Scientist: How does a nanobody grip a site that combines bulky aromatic rings, charged groups and an exposed strand of backbone? The target is an Ig-like domain-containing protein from Trichococcus.

Target sequence: MMLFGIIRVYENQLYLYRLTENHYKAQTLLAYTDYWLKEHNKESTPENRIVPASLSFDEGSVHCVADASGKVTATVTLQNAYSETLVVEILSPQ

Starting nanobody: QVQLVESGGGLVQAGGSLRLSCAASRSISTPLLMGWYRQAPGKQRELVADIFNVGITVYADSVKGRFTIARDNAKNTAYLQMNSLKPEDTAVYYCNARWDGYDGRNLWGQGTQVTVSS

The two are predicted to dock like this:
Amino acid sequence: MMLFGIIRVYENQLYLYRLTENHYKAQTLLAYTDYWLKEHNKESTPENRIVPASLSFDEGSVHCVADASGKVTATVTLQNAYSETLVVEILSPQ
Amino acid sequence: QVQLVESGGGLVQAGGSLRLSCAASRSISTPLLMGWYRQAPGKQRELVADIFNVGITVYADSVKGRFTIARDNAKNTAYLQMNSLKPEDTAVYYCNARWDGYDGRNLWGQGTQVTVSS
């Protein structure tokens, strides 16, 4: 059980190198979305958090749904309709 | 010293168009992100559009399809083309530029008034 998380992250990286172009593009857009959300919320509070409902990219879009705890469910949809979902945690800055 | 030089804005009738410009003058490095936020009277500042140095764009749902953001990295300049303007687009529009790195700068423009009349 403990090794699950560490081994899973490493296996996912290797899997990405072997997977279809769609999965790689989706993970790239989700990584940009994660960076964008964290960059624009470095000094935010729960009351002034910046979480747009969607982010539009050349390769697709990412739809974001925030909950009260600051978790954002990001769903990427590529132009060919391929879709993946990731949960992004916006950490409160000090 | 880096400054954000904003231009554009003004008064326009509904259905009209405006183009905003924002230049990060005398910057040695290219901003990671450039974009616009807007604030209407009595409302909180909200994202309008953002663009990464690699050309990836981000739009608020309320402007998607009507507004287009672009940038010229050689001039460290971003442009916001605002078409099909509505009275609810009336706000002060603030340019924002953010750099990556240790000193990660975050600069805001002075803001430009956009007023859309019925």

Colleague: It has to pair greasy surfaces while giving polar groups partners. The target's helix presents Tyr32, Tyr35, Trp36, Glu39 and His40, and its strand runs from Ser54 to Phe57. Numbering is sequential along each chain, with no antibody scheme. All structures and outcomes here are computed, with nothing measured in a lab.

Scientist: What does the binder's Leu33 to Tyr do in CDR1?

Colleague: Predicted binding is weaker. Leucine rests against the target's Trp36, where a bigger ring may not fit, though the variant has no reliable pose to show this. Leucine stays.

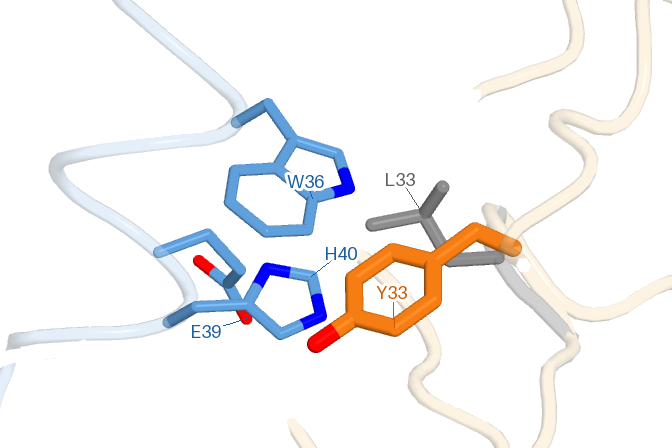
Leu33 to Tyr laid onto the earlier pose near target Trp36, Glu39 and His40, with the old side chain gray, the new one orange and target residues blue. Each close-up shows one of several predicted models, with close polar atoms joined by dashes; some don't hold up in repeat predictions, and the text doesn't count them.

Scientist: And Ile56 to Val, in CDR2?

Colleague: That is expected to enhance affinity, and becomes the running best. Valine keeps isoleucine's contacts with target Tyr32 and Phe57. Binder Tyr59 gains a backbone-to-backbone hydrogen bond with target Ser56, and Asp61 also bonds to that serine. Binder Lys64 switches from the serine to the Phe57 backbone, while Val58 leaves target Trp36. The smaller side chain may let the strands settle together.

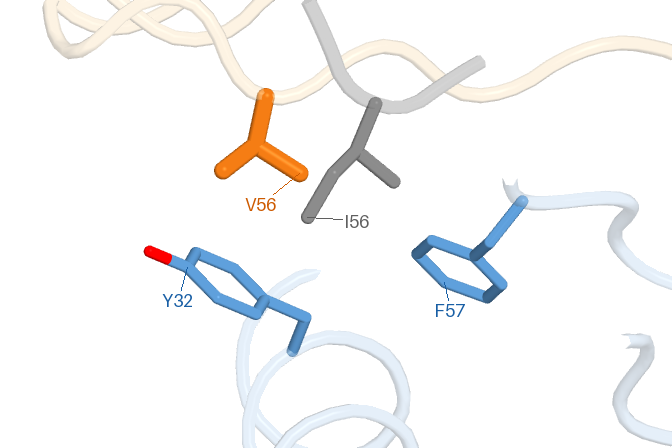
Ile56 to Val beside target Tyr32 and Phe57.

Scientist: What about Phe52 to Tyr with Val56 to Ile, both in CDR2?

Colleague: Predicted binding is much weaker, with no dependable pose. Phe52 sat among target Tyr32, Tyr35 and Trp36, where an added hydroxyl might lack room or a partner. But the pair also undoes the previous gain, so tyrosine's share is unclear.

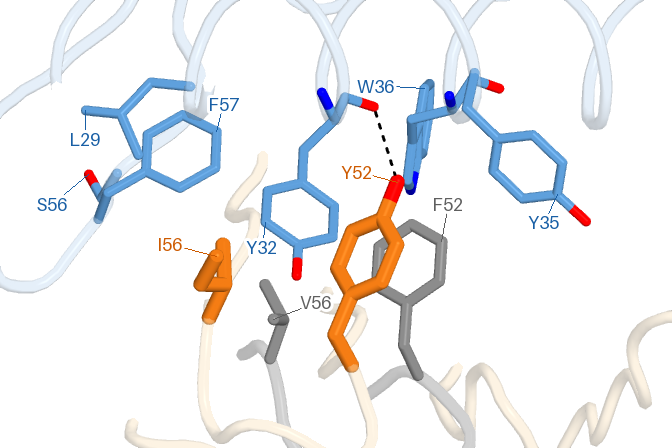
Phe52 to Tyr and Val56 to Ile among target Tyr32, Tyr35, Trp36 and Phe57.

Scientist: Suppose the step is Leu32 to Ile in CDR1 and Val58 to Leu in CDR2?

Colleague: Predicted binding is stronger, and both join the running best. Position 32 still leans on target Tyr35. Position 58 trades target Leu55 for Trp36 while keeping Phe57, so leucine's reach may help link helix and strand. Neither replacement can take the credit alone.

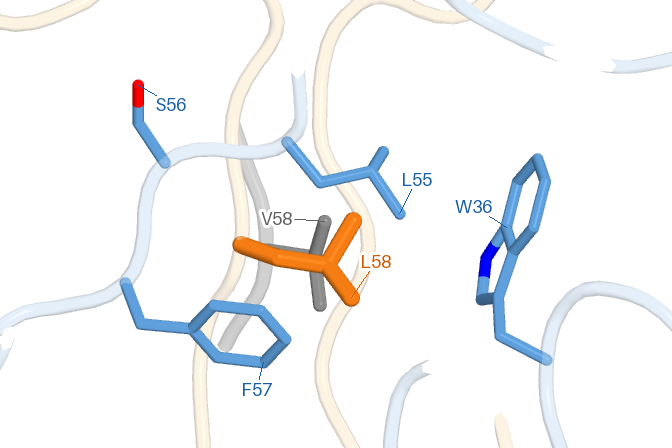
Val58 to Leu near target Trp36, Leu55 and Phe57.

Scientist: In CDR3, how does Asp100 to Tyr fare?

Colleague: It is expected to reduce affinity sharply. Aspartate hydrogen-bonds to target Tyr35, whereas tyrosine only lies against it. Ring contact seems a poor substitute for that polar pairing.

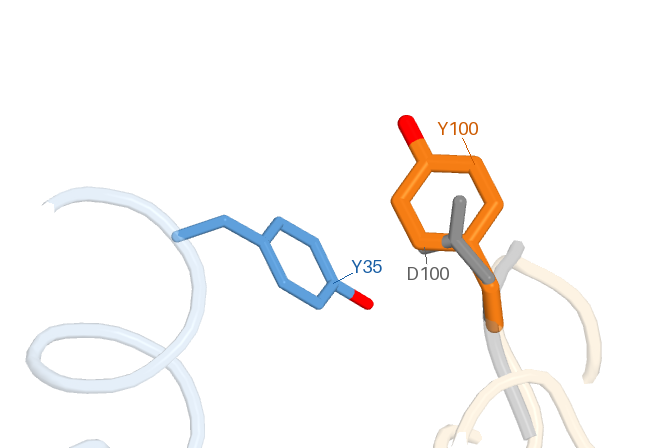
Asp100 to Tyr beside target Tyr35.

Scientist: And Asp50 to Leu, in CDR2?

Colleague: Predicted binding becomes far weaker, and the pose is uncertain. Aspartate accepts a hydrogen bond from target Trp36. Leucine is similar in size but cannot do that, which may leave the ring's NH unpartnered.

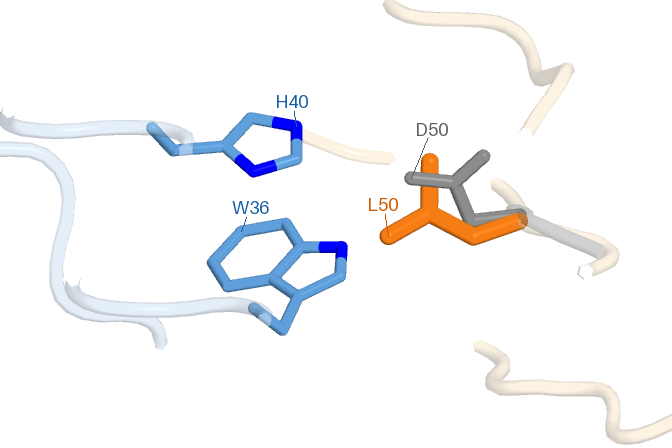
Asp50 to Leu laid onto the earlier pose near target Trp36 and His40.

Scientist: What happens with Arg98 to Tyr, in CDR3?

Colleague: A large reduction in affinity is expected, with no trustworthy pose. Arginine forms a salt bridge with target Glu39, hydrogen-bonds to its backbone and to His40, and lies against both residues. A rigid, neutral ring probably cannot reproduce that network.

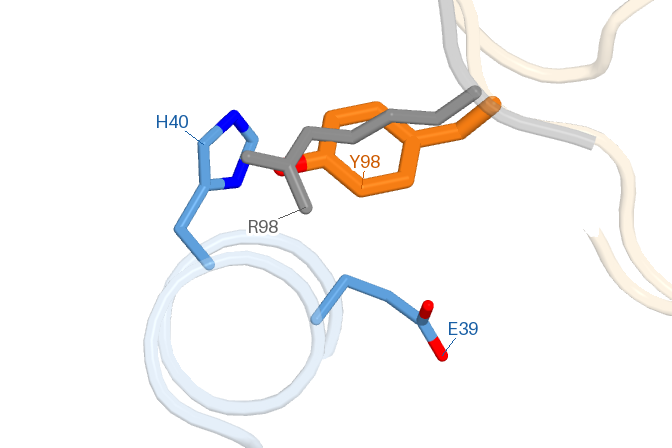
Arg98 to Tyr near target Glu39 and His40.

Scientist: Take Leu58 to Gly in CDR2 together with Asn96 to Asp in CDR3.

Colleague: Predicted binding is much weaker, and the binder cannot be placed reliably. Glycine removes the side chain touching target Trp36 and Phe57. Asn96 only grazed target His40, but aspartate adds negative charge in the region of Glu39. Either could contribute.

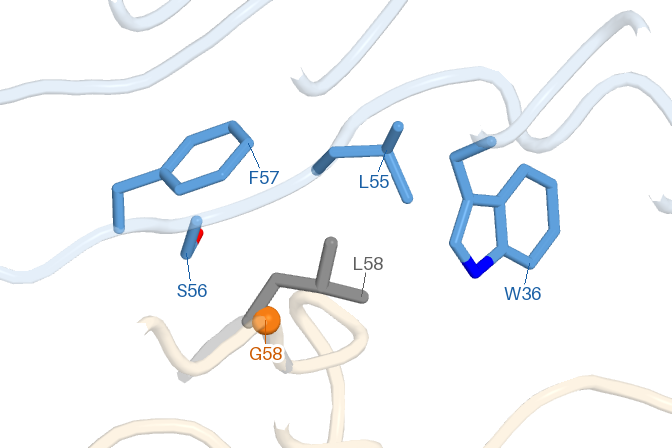
Leu58 to Gly laid onto the earlier pose near target Trp36, Leu55 and Phe57.

Scientist: How about Asn53 to Lys with Val56 to Ile, in CDR2?

Colleague: The pair is expected to reduce affinity. Neither residue at 53 holds a lasting target contact, and isoleucine still meets target Tyr32 and Phe57, but binder Asp100 loses its bond to target Tyr35. The result fits the earlier preference for valine, although lysine may matter too.

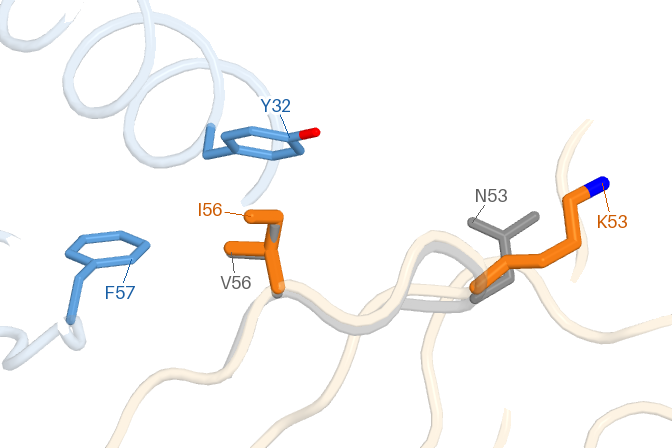
Val56 to Ile and Asn53 to Lys, with target Tyr32 and Phe57.

Scientist: And Ile32 to Val in CDR1 with Arg98 to Thr in CDR3?

Colleague: Far weaker binding is predicted. Valine keeps contact with target Tyr35, and binder Tyr37 gains contact with target Trp36. Threonine, however, merely touches target Glu39, without arginine's salt bridge or hydrogen bonds. That loss is the likelier cause, though this step doesn't isolate it.

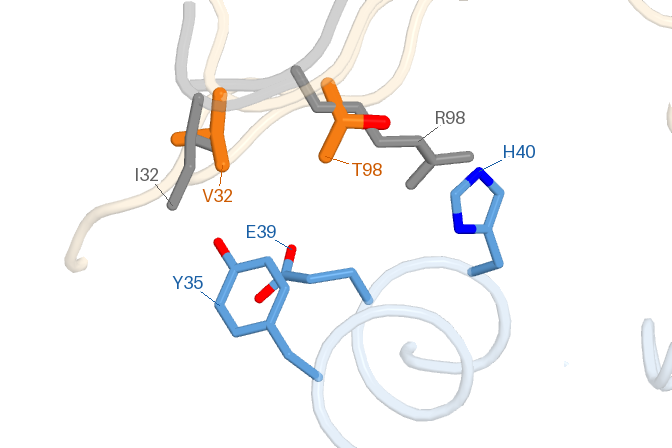
Arg98 to Thr and Ile32 to Val near target Tyr35, Glu39 and His40.

Scientist: What comes of Thr57 to Ser, in CDR2?

Colleague: It is expected to enhance affinity, so serine enters the running best. Both residues only brush target Ser56, Phe57 and Asp58, and binder Lys64 loses its bond to the Phe57 backbone. The contacts don't explain the gain.

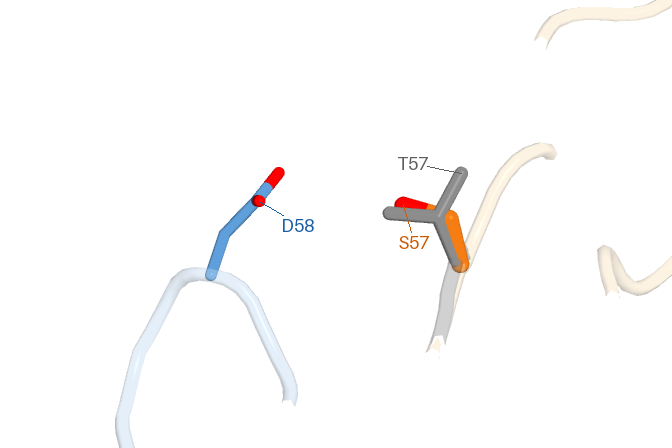
Thr57 to Ser beside target Asp58.

Scientist: Does Arg105 to Leu, in CDR3, make a difference?

Colleague: Predicted binding is essentially unchanged. Neither side chain stays in touch with the target, which probably explains why this charge is dispensable. The running best keeps arginine.

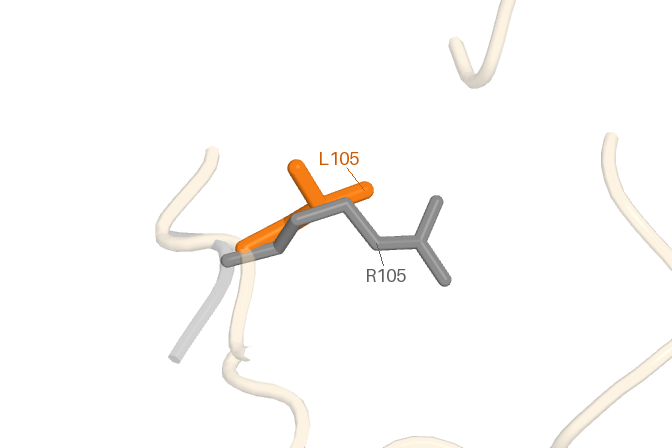
Arg105 to Leu, with no target residue close enough to be drawn.

Scientist: What about Asp50 to Tyr in CDR2 with Tyr102 to Pro in CDR3?

Colleague: Expected affinity stays about level, and neither is carried forward. Tyr50 gives up the hydrogen bond to target Trp36 but lies against Trp36 and His40. In the binder's framework, Tyr37 gains packing with the same residues, and Leu47 with target Pro52. Position 102 has no stable contact either way. Aromatic packing may compensate for the bond in a way leucine did not, though proline's part is unknown.

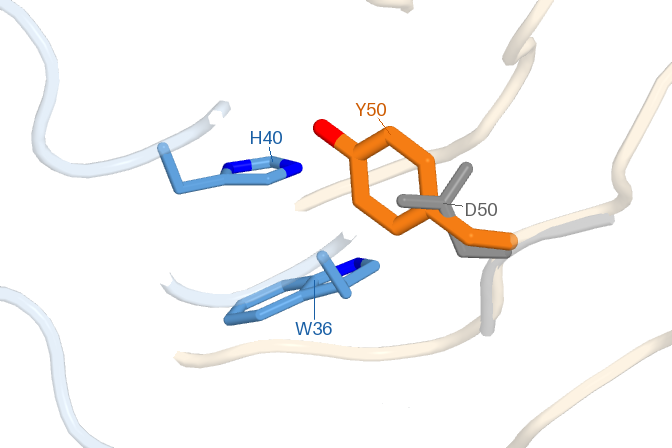
Asp50 to Tyr near target Trp36 and His40.

Scientist: And Tyr59 to His, in CDR2?

Colleague: Predicted binding is far weaker. The backbone bond to target Ser56 survives, while the more distant one between binder Asp100 and target Tyr35 disappears. Tyrosine's side chain may help position the binder, but the contacts leave the size of the loss unexplained.

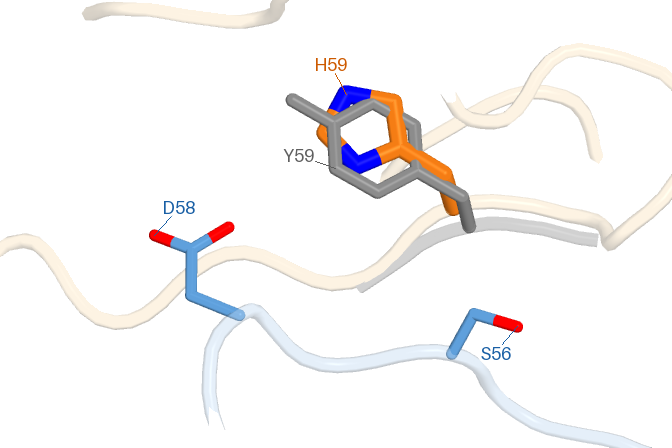
Tyr59 to His near target Ser56 and Asp58.

Scientist: How does Asp50 to Glu compare?

Colleague: It is expected to reduce affinity greatly. Glutamate keeps the hydrogen bond to target Trp36 and adds another to His40, and binder Lys64 regains the target's Phe57 backbone. Yet binder Leu33 loses contact with Trp36. Fitting in a longer acid may disturb the surrounding packing, so extra hydrogen bonds need not help.

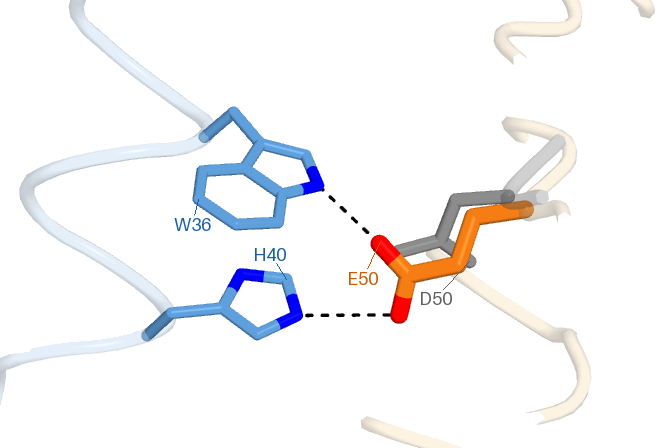
Asp50 to Glu near target Trp36 and His40.

Scientist: What does Val56 to Phe do?

Colleague: Much weaker binding is predicted. The ring keeps target Tyr32 but exchanges Phe57 for Thr28, and binder Lys64's renewed bond to the Phe57 backbone doesn't make up for it. Together with the isoleucine results, this suggests that the space between those aromatics suits a small side chain.

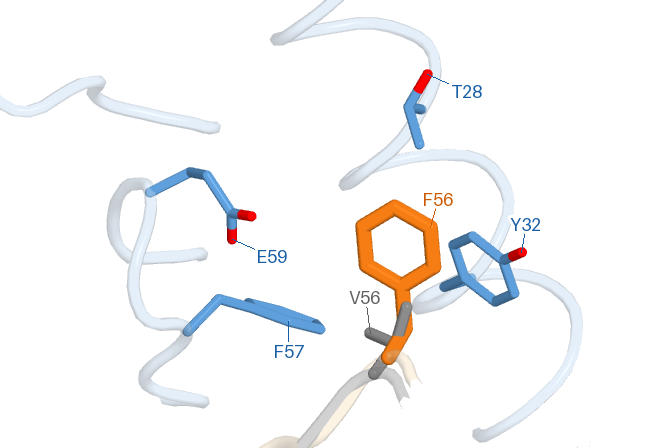
Val56 to Phe among target Thr28, Tyr32 and Phe57.

Scientist: And Tyr59 to Pro?

Colleague: A steep reduction in affinity is expected, with no credible pose. Proline lacks a backbone NH and fits poorly in strands, so it could break the pairing with target Ser56. Since histidine kept that bond and also fared badly, losing the tyrosine side chain may contribute too.

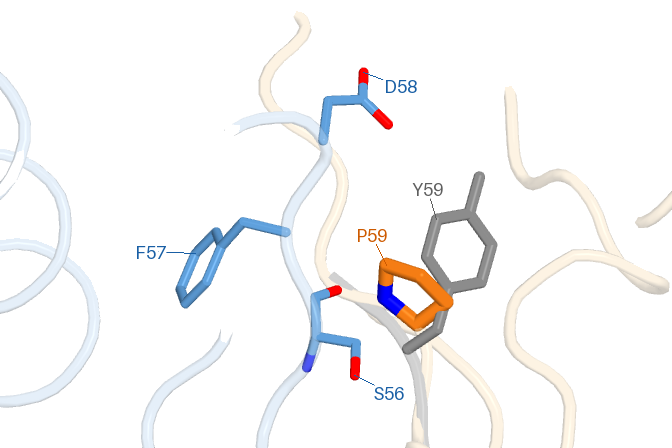
Tyr59 to Pro laid onto the earlier pose near target Ser56, Phe57 and Asp58.

Scientist: What about Asp50 to Ser?

Colleague: Predicted binding is about the same, and aspartate stays. Serine preserves the hydrogen bond to target Trp36, which suggests that a short polar group is enough, even without a negative charge.

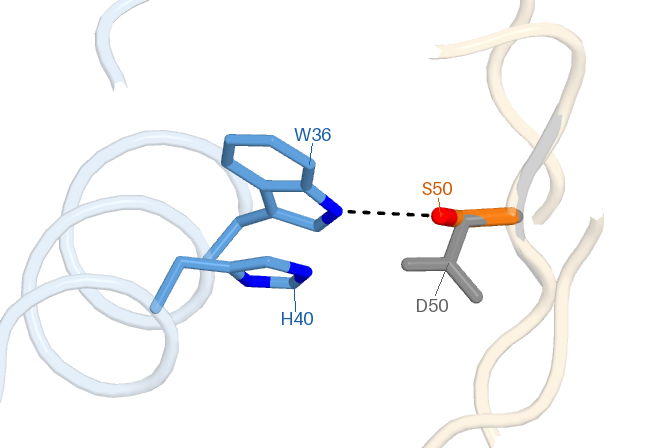
Asp50 to Ser near target Trp36 and His40.

Scientist: Which design is best overall?

Colleague: The one carrying Leu32 to Ile, Ile56 to Val, Thr57 to Ser and Val58 to Leu. Its predicted binding is far stronger than the start's, though the modelled interface is only moderately certain.

Final nanobody: QVQLVESGGGLVQAGGSLRLSCAASRSISTPILMGWYRQAPGKQRELVADIFNVGVSLYADSVKGRFTIARDNAKNTAYLQMNSLKPEDTAVYYCNARWDGYDGRNLWGQGTQVTVSS

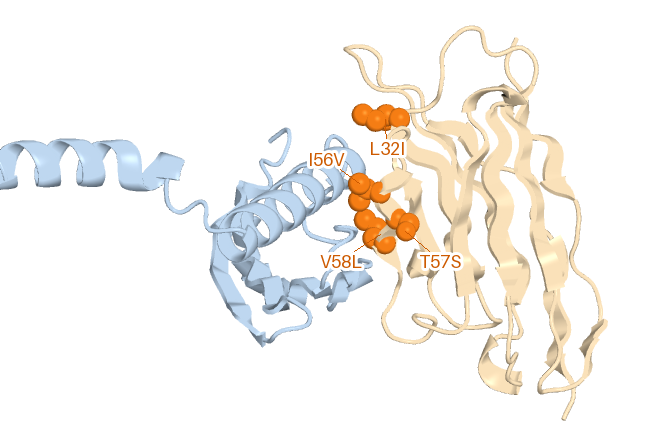
The whole final complex, with the target pale blue, the binder pale orange and side chains that differ from the start as orange spheres.

Scientist: So what does this target want from a binder?

Colleague: The predictions favor closely fitted nonpolar side chains on the target's aromatics: binder Ile32 on Tyr35, Leu33 on Trp36, Phe52 on Tyr32 and Tyr35, a small Val56 between Tyr32 and Phe57, and Leu58 spanning Trp36 and Phe57.

Around these, they favor binder Arg98 for target Glu39 and His40, Asp100 for target Tyr35, and short, polar Asp or Ser at 50 for target Trp36, with Tyr a possible alternative. Binder Tyr59 pairs with the target strand, with serine preferred over threonine at 57. From the framework, Asp61 bonds to target Ser54 and Ser56, and Tyr37 to His40.

They argue against larger rings at binder positions 33 and 56, Leu or Glu at 50, His or Pro at 59, and giving up the polar contacts at 98 and 100.